The target is a bacterial transcriptional regulator of the ArsR family, or possibly one domain of it. Its binding site is a largely helical surface of aromatic and aliphatic side chains, with several arginines among them. All structures and binding outcomes here are computed predictions, and none comes from an assay.

Target sequence: MGTYQEGLGALGDPTRRAIFERLGRGPCAVGELAAELPVSRPAVSQHLKVLVRVGLVTCEAVGTRRVYRLDPQGVDALRTYFEHFWTQALTGFSQAVEAPPREDNDT

Starting design, an 88-residue minibinder: SKKEKLLLKVLIIRKRVMPKIPVKNLEDYIIKLVKQAELFDLFKEIQKAEEPDEEKVLKKIKKILSELSGVSEEDIDEAIKAAMKAVN

Predicted structure:
């Protein structure tokens, strides 16, 4: 339901982007993320909740630990969205700009 | 319009630089995706601005793209030149 739009906003925060990038190197627990990044443990936990809610990250219990990892389906859906967005935007703006300037004699 | 031309320049620069970046592993893929998100935010910022500053936008694009591995300053400068030439 509006999750793709929420996913776009989720990566607008620089700290949350850093967490997301770190998970690209493999799964991680809150404590490990807080040790590796200049981010407090409570802040890491809150950012992870956002990333889980928008479908970019999943959380799994491994024994007594909670391990966070990128959700491949959510990540690919976001990539697919960006690729379609850029393609559509380029086509639309190219047509709007090129049609008048080259044959537009009213500059 | 001036705003539409600037948006098109951003799109041309992105198109020339992003596909050249090799993706060897998941980490590269994710970094590239994060830069896509940063460019998307910039694009939306330009759309919302009353009078976007082209020089400021081009500086920001250059910063975003320069953080990608395998992309040289020369690659980015060439893409900017191509965009400026294509959109007058």
């Amino acid at each position: 339901m509006g999750t793709y739009q929420e996913g776009l906003g989720a990566l607008g925060d620089p700290t949350r982007r850093a967490i997301f990038e770190r998970l690209g190197r493999g799964p991680c627990a809150v404590g490990e993320l807080a040790a590796e990044l200049p981010v407090s443990r409570p802040a890491v936990s809150q950012h992870l909740k956002v990333l889980v809610r928008v479908g970019l990250v999943t959380c799994e219990a491994v024994g007594t630990r909670r391990v966070y990892r990128l959700d491949p389906q959510g990540v690919d859906a976001l990539r697919t969205y960006f690729e379609h967005f850029w393609t559509q935007a380029l086509t639309g703006f190219s047509q709007a700009v090129e049609a008048p300037p080259r044959e537009d004699n009213d500059t | 319009s001036k705003k539409e031309k600037l948006l098109l320049k951003v799109l041309i620069i992105r198109k020339r630089v992003m596909p050249k970046i090799p993706v060897k592993n998941l980490e590269d893929y994710i970094i590239k995706l994060v830069k896509q998100a940063e460019l998307f935010d910039l694009f939306k910022e330009i759309q919302k601005a009353e009078e976007p500053d082209e020089e400021k936008v081009l500086k920001k694009i250059k910063k975003i793209l320069s953080e990608l591995s395998g992309v040289s300053e020369e690659d980015i400068d060439e893409a900017i030149k191509a965009a400026m030439k294509a959109v007058n």

At the start, the binder's first helix lies along the target from Trp86 to Val97. Its second helix covers target residues including Arg17, Phe20, Arg79, Phe82, Phe85 and Trp86. Each trial makes one substitution in the running best, which is initially the starting design.

According to the prediction for trial 1, leucine 11 to isoleucine makes the binder no better or worse at holding the target. Either side chain reaches from the first helix to the target's Trp86, Ala89, Leu90 and Phe93, which suggests that this patch accepts both shapes of branched hydrocarbon. Leucine stays.

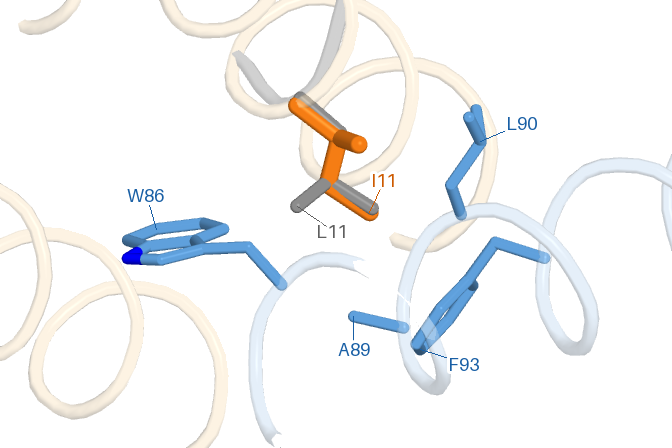
Leucine 11 (gray) to isoleucine (orange), with the target's Trp86, Ala89, Leu90 and Phe93 in blue. The close-ups each come from a single predicted structure, whose polar contacts are dashed; some don't hold up in repeat predictions, and the text doesn't count them.

Predicted affinity in trial 2 (leucine 33 to phenylalanine): a decline from the running best. On the second helix, the ring keeps leucine's contacts with target Phe20, Leu78, Arg79 and Phe82 and adds target Leu11 and Val75. However, binder Ala37 loses target Leu11, and binder Glu38 loses its salt bridge to target Arg17. The extra bulk may unseat the neighboring turn, and the substitution is dropped.

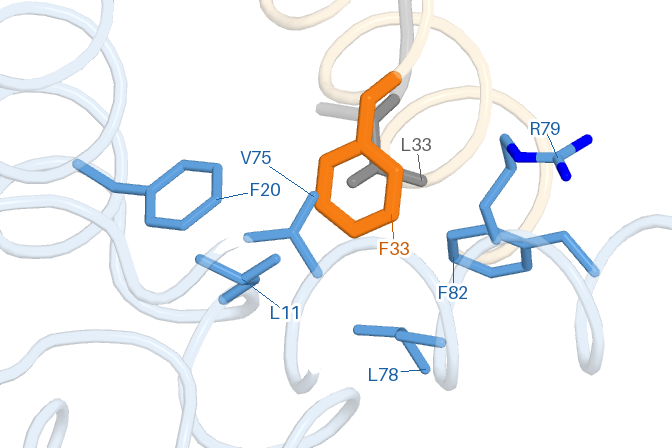
Leucine 33 to phenylalanine, among target Leu11, Phe20, Val75, Leu78, Arg79 and Phe82.

In trial 3, phenylalanine 40 to isoleucine makes predicted binding stronger. This second-helix position gives up target Leu8 but still rests against target Phe82, Phe85 and Trp86. Binder Leu26 gains target Leu70 and binder Phe43 gains target Ala89, while the first helix sheds some contacts. A smaller side chain may let the second helix settle more comfortably against the target's rings. The variant becomes the running best.

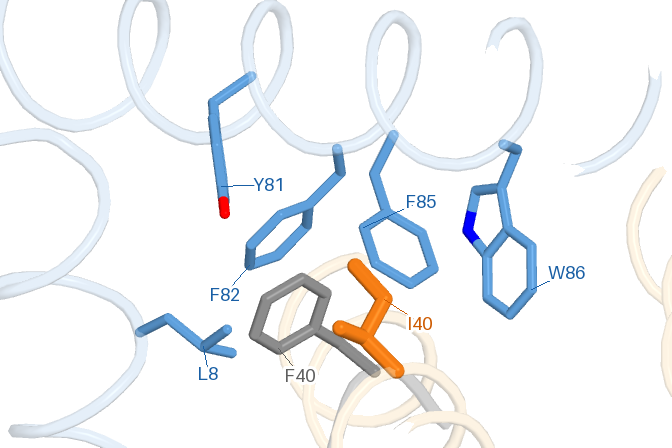
Phenylalanine 40 to isoleucine, with target Leu8, Tyr81, Phe82, Phe85 and Trp86.

Taken on its own, phenylalanine 43 to glutamate in trial 4 appears to disfavor predicted binding greatly. The original ring, on the second helix, lies against target Phe85, Trp86 and Ala89. The variant cannot be placed reliably on the target, so its contacts are unknown, but a carboxylate is probably costly to bury in so nonpolar a patch. Phenylalanine is kept.

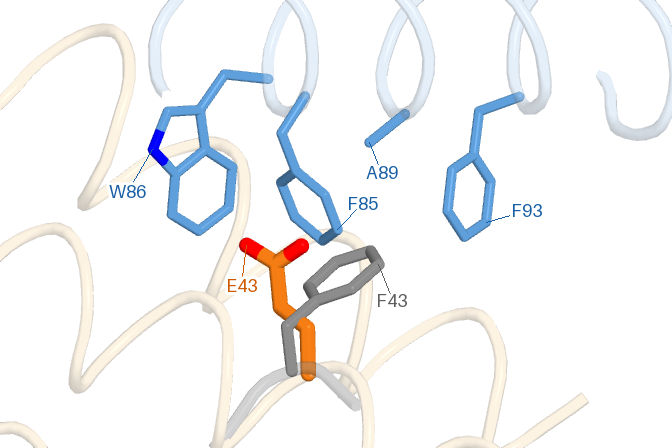
Phenylalanine 43 to glutamate, overlaid on the earlier design's pose, with target Phe85, Trp86, Ala89 and Phe93.

In trial 5, the lysine 44 to serine variant seemingly has about the same computed affinity as the running best. Lysine extends from the second helix to lean on target Phe85, which the short serine only grazes. That contact apparently contributes little, and the running best is unchanged.

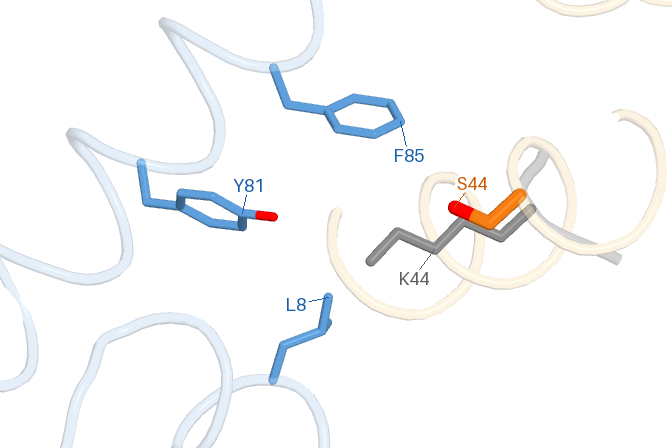
Lysine 44 to serine, near target Leu8, Tyr81 and Phe85.

The prediction for trial 6 is that leucine 11 to tryptophan leaves the binder about as good at holding the target. The indole keeps target Trp86 and Phe93, trades Ala89 for Leu90 and Glu103, and hydrogen-bonds to the backbone of target Trp86. Binder Phe43 also reaches target Phe93. These additions bring no clear gain, for reasons the contacts do not reveal, and leucine stays.

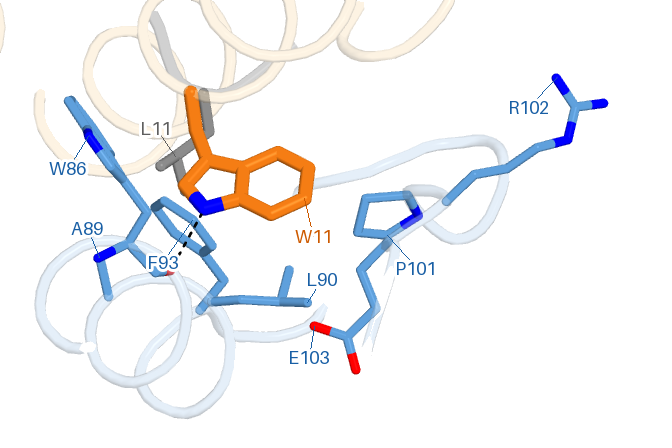
Leucine 11 to tryptophan, with target residues including Trp86, Ala89, Leu90, Phe93 and Glu103.

Modelled affinity in trial 7 (leucine 11 to asparagine): a decline from the running best. Where leucine sits against target Trp86, Ala89 and Phe93, the polar amide merely brushes Trp86 and Leu90. Binder Ala37 and Glu38 also lose their packing on target Leu11 and Arg17, respectively. Since isoleucine and tryptophan are tolerated, the position seems to need nonpolar bulk more than an exact shape. Asparagine is set aside.

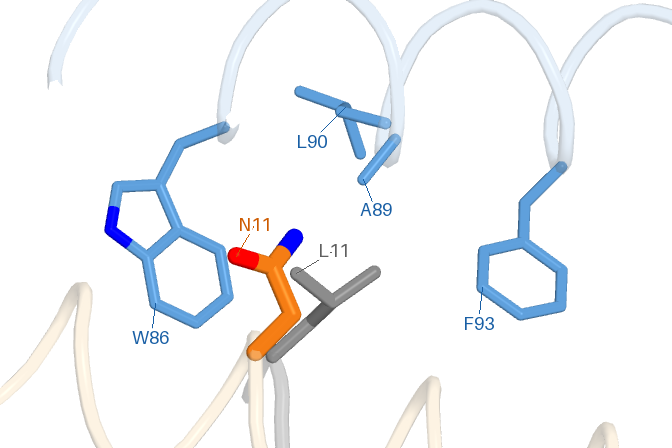
Leucine 11 to asparagine, facing target Trp86, Ala89, Leu90 and Phe93.

In trial 8, glutamine 36 to glutamate makes predicted binding essentially no different. Both side chains lie against target Phe82 from the second helix and hydrogen-bond to target Trp86. An amide and a carboxylate can each offer an oxygen to an indole NH, which may explain the tie. The running best keeps glutamine.

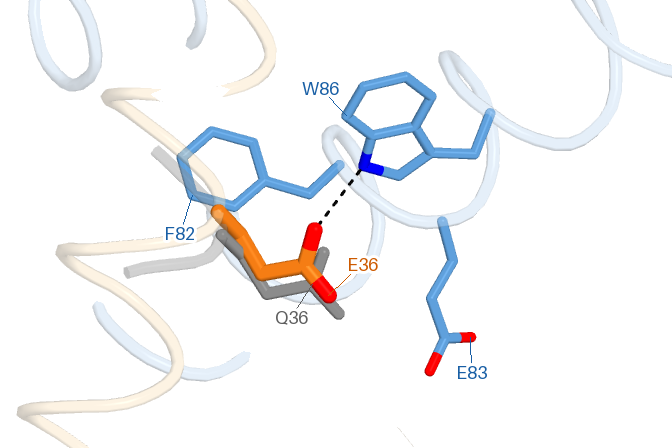
Glutamine 36 to glutamate, beside target Phe82, Glu83 and Trp86.

By itself, valine 34 to arginine in trial 9 appears to disfavor modelled binding heavily. Valine, on the second helix, nestles among target Arg17, Phe20 and Glu21. No trustworthy arrangement of the complex emerges for the variant, so crowding and repulsion from target Arg17 are only plausible causes. Valine remains.

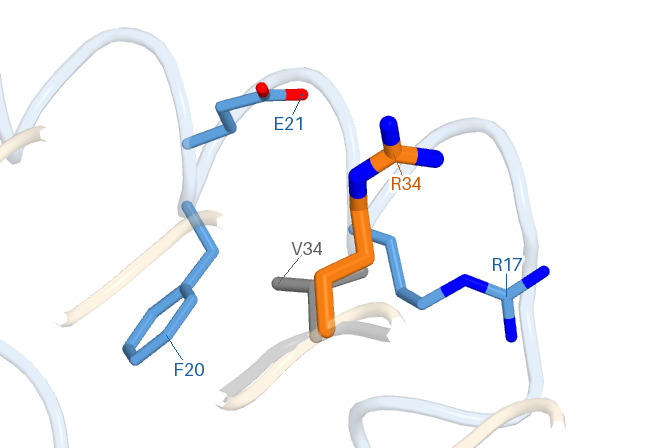
Valine 34 to arginine, with target Arg17, Phe20 and Glu21.

In trial 10, the valine 34 to tryptophan variant's predicted affinity seems far lower than that of the running best. The indole still meets target Arg17 and Phe20 but exchanges Glu21 for target Leu11, and binder Glu38 stops packing against target Arg17. With both a charged and an aromatic replacement faring badly, limited room is the likeliest shared cause. Valine is again retained.

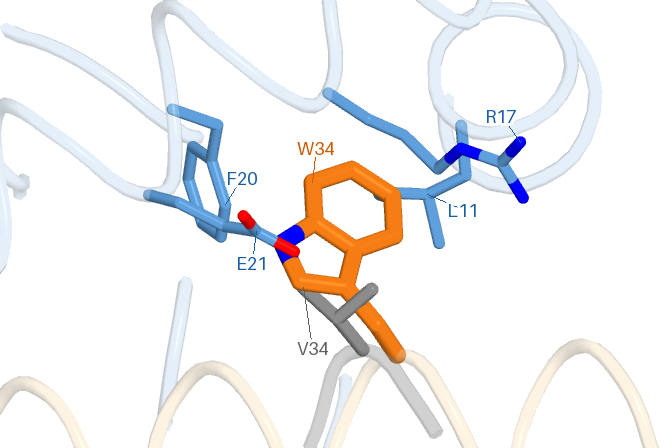
Valine 34 to tryptophan, with target Leu11, Arg17, Phe20 and Glu21.

According to the prediction for trial 11, isoleucine 40 to alanine makes the binder far worse at holding the target. The methyl group still touches target Phe85 and Trp86 but no longer reaches Phe82, and binder Ala37 loses target Leu11. Trimming the side chain this far probably leaves a gap among the target's rings. Isoleucine stays.

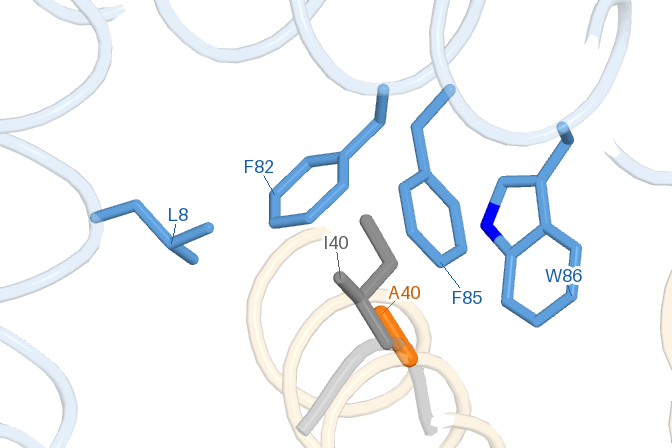
Isoleucine 40 to alanine, among target Leu8, Phe82, Phe85 and Trp86.

Computed affinity in trial 12 (aspartate 41 to leucine): an improvement over the running best. Aspartate, on the second helix, only skims target Leu8 and Gly12. Leucine packs against target Leu8, and binder Ile40 and Lys44 now touch that residue too. Replacing a charge with hydrocarbon plausibly extends the nonpolar interface enough to outweigh losses elsewhere, including the hydrogen bond from binder Tyr29 to target Arg79. Leu41 is carried forward with Ile40.

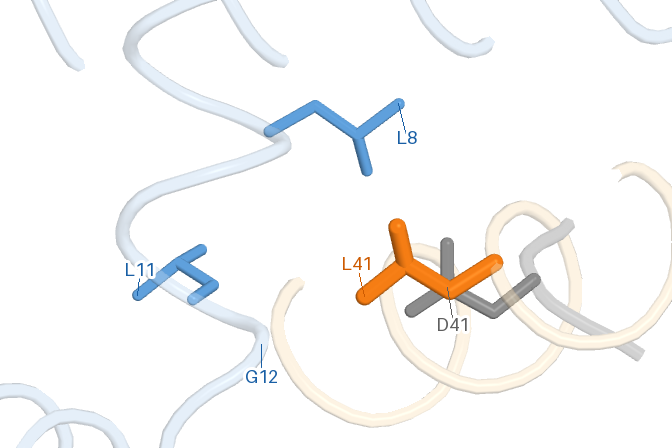
Aspartate 41 to leucine, near target Leu8, Leu11 and Gly12.

In trial 13, glutamine 36 to glutamate, now in the binder carrying Leu41, makes predicted binding stronger. The position keeps its packing on target Phe82 and its hydrogen bond to target Trp86. Elsewhere, binder Tyr29 regains its hydrogen bond to target Arg79, and binder Phe43 gains contact with target Trp86. The same substitution is neutral in trial 8, so the benefit seems to depend on the surrounding sequence; the residue's own contacts do not explain it. Glu36 joins the running best.

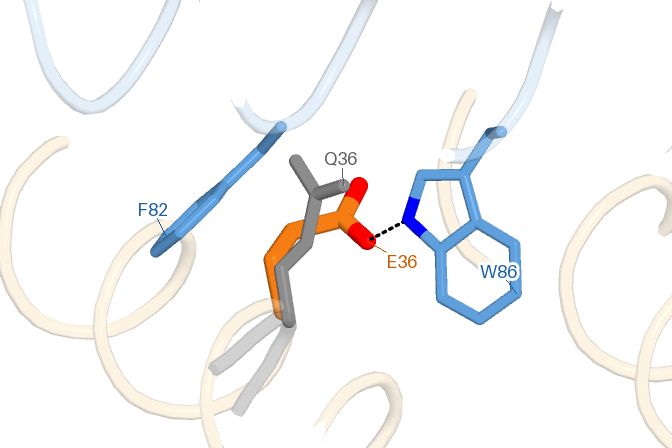
Glutamine 36 to glutamate, with target Phe82 and Trp86.

Taken alone, glutamate 74 to lysine in trial 14 appears neutral for predicted binding. The position lies on the binder's fourth helix, and neither side chain makes lasting contact with the target, which probably explains why reversing the charge matters so little. The substitution is not kept.

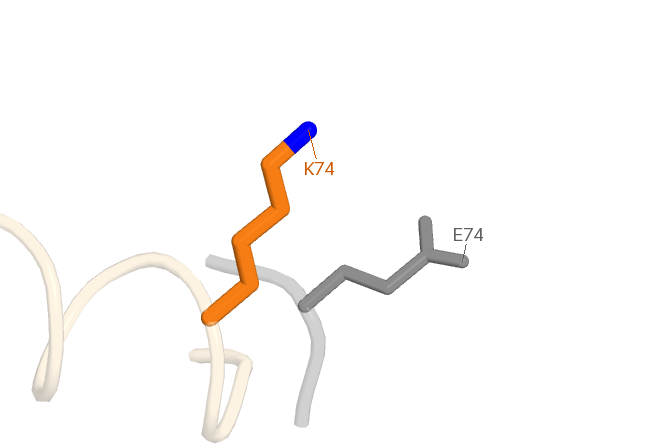
Glutamate 74 to lysine, with no target residue close enough to draw.

In trial 15, the glutamate 38 to glutamine variant seemingly matches the running best in expected affinity. This second-helix residue loses its salt bridge to target Arg17 but still lies against that arginine, and binder Ile31 picks up target Glu21. The charge pairing may be worth little, or the new contact may offset its loss. Glutamate stays.

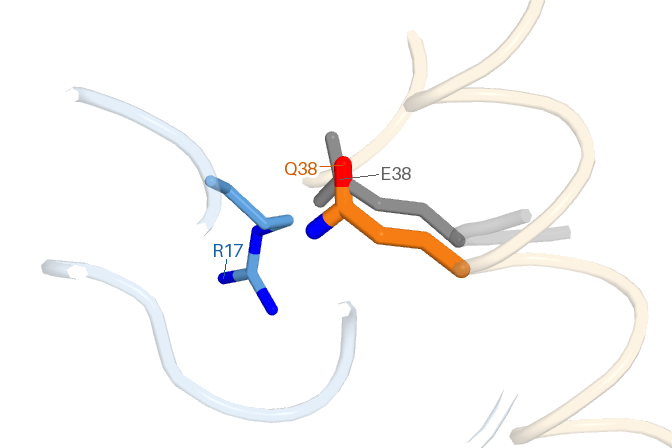
Glutamate 38 to glutamine, beside target Arg17.

The prediction for trial 16 is that isoleucine 40 to phenylalanine makes the binder far worse at holding the target. The restored ring keeps target Phe82, Phe85 and Trp86 but touches Tyr81 in place of Leu8, and binder Lys44 loses target Leu8 as well. Contacts regained by the first helix evidently do not compensate. As in trial 3, the ring seems too bulky for the best fit, and isoleucine is retained.

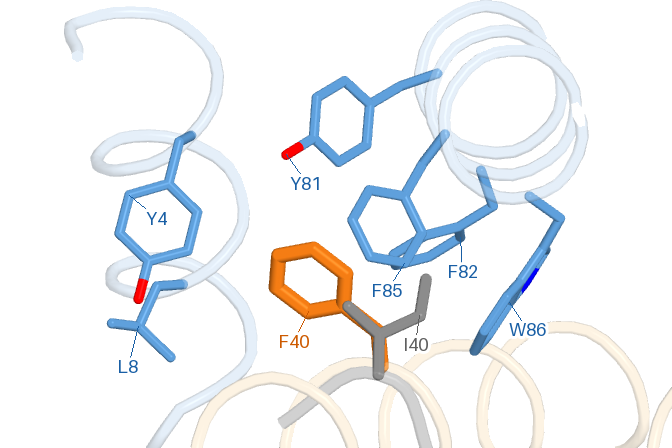
Isoleucine 40 to phenylalanine, with target Tyr4, Leu8, Tyr81, Phe82, Phe85 and Trp86.

Predicted affinity in trial 17 (phenylalanine 43 to tyrosine): no real departure from the running best. Both rings rest on target Phe85, Trp86 and Ala89. Set beside the glutamate variant, this suggests that a polar tip is acceptable as long as the ring's packing is preserved. Phenylalanine stays.

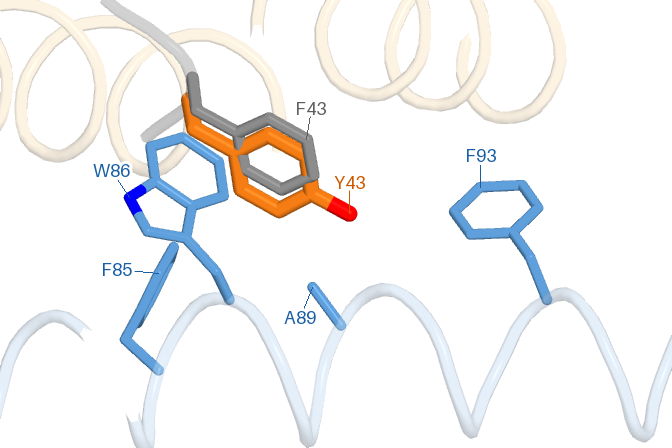
Phenylalanine 43 to tyrosine, with target Phe85, Trp86, Ala89 and Phe93.

In trial 18, leucine 26 to histidine makes computed binding about the same. Early in the second helix, histidine settles against target Gly24, which leucine hardly reaches, while binder Tyr29 loses its hydrogen bond to target Arg79. These changes may cancel or may both be minor. Leucine is kept.

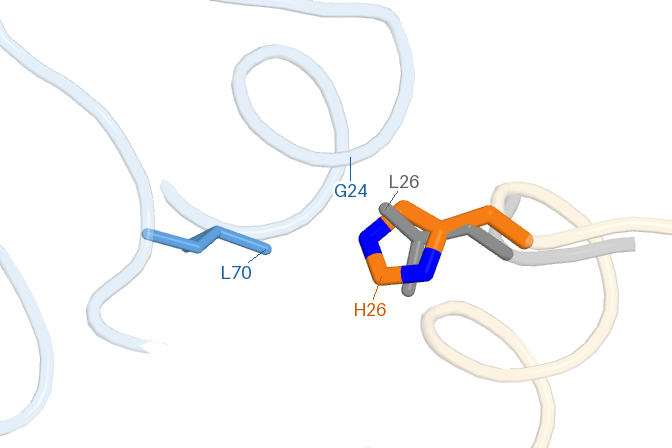
Leucine 26 to histidine, near target Gly24 and Leu70.

The best design overall is the variant from trial 13, which combines glutamine 36 to glutamate, phenylalanine 40 to isoleucine and aspartate 41 to leucine. It is predicted to bind far better than the starting design, and its interface is modelled with confidence.

Final sequence: SKKEKLLLKVLIIRKRVMPKIPVKNLEDYIIKLVKEAELILLFKEIQKAEEPDEEKVLKKIKKILSELSGVSEEDIDEAIKAAMKAVN

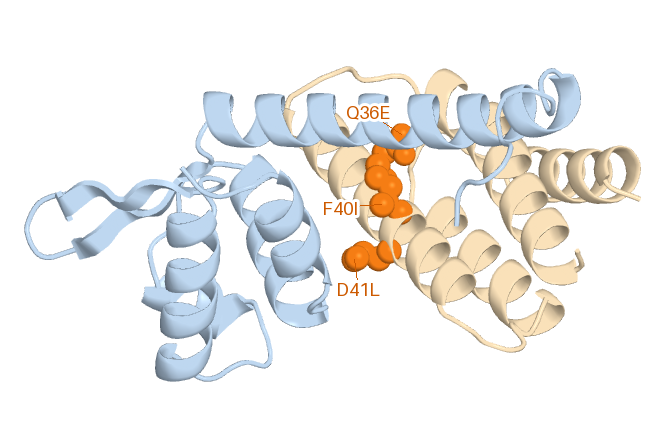
The whole final complex, with the target pale blue, the binder pale orange and side chains that differ from the start as orange spheres.

Against this target, the predictions favor a binder whose second helix carries most of the interface, with nonpolar side chains sized to fit. Binder position 40 does best with isoleucine against target Phe82, Phe85 and Trp86, where alanine appears too small and phenylalanine too large. Position 41 favors leucine over aspartate beside target Leu8, and position 43 favors an aromatic ring, either phenylalanine or tyrosine. Near target Phe20, the compact binder residues Leu33 and Val34 outperform every larger replacement tried. On the first helix, position 11 suits a sizeable hydrophobic residue against target Trp86 and Phe93, with latitude in its shape.

Among polar positions, the predictions favor glutamate at binder position 36, hydrogen-bonded to target Trp86, although its advantage over glutamine shows only with Leu41 present. Binder positions 26, 38, 44 and 74 tolerate the substitutions tried. The changes to avoid are added bulk at 33 or 34, phenylalanine or alanine at 40, a negative charge at 43 and a small polar side chain at 11.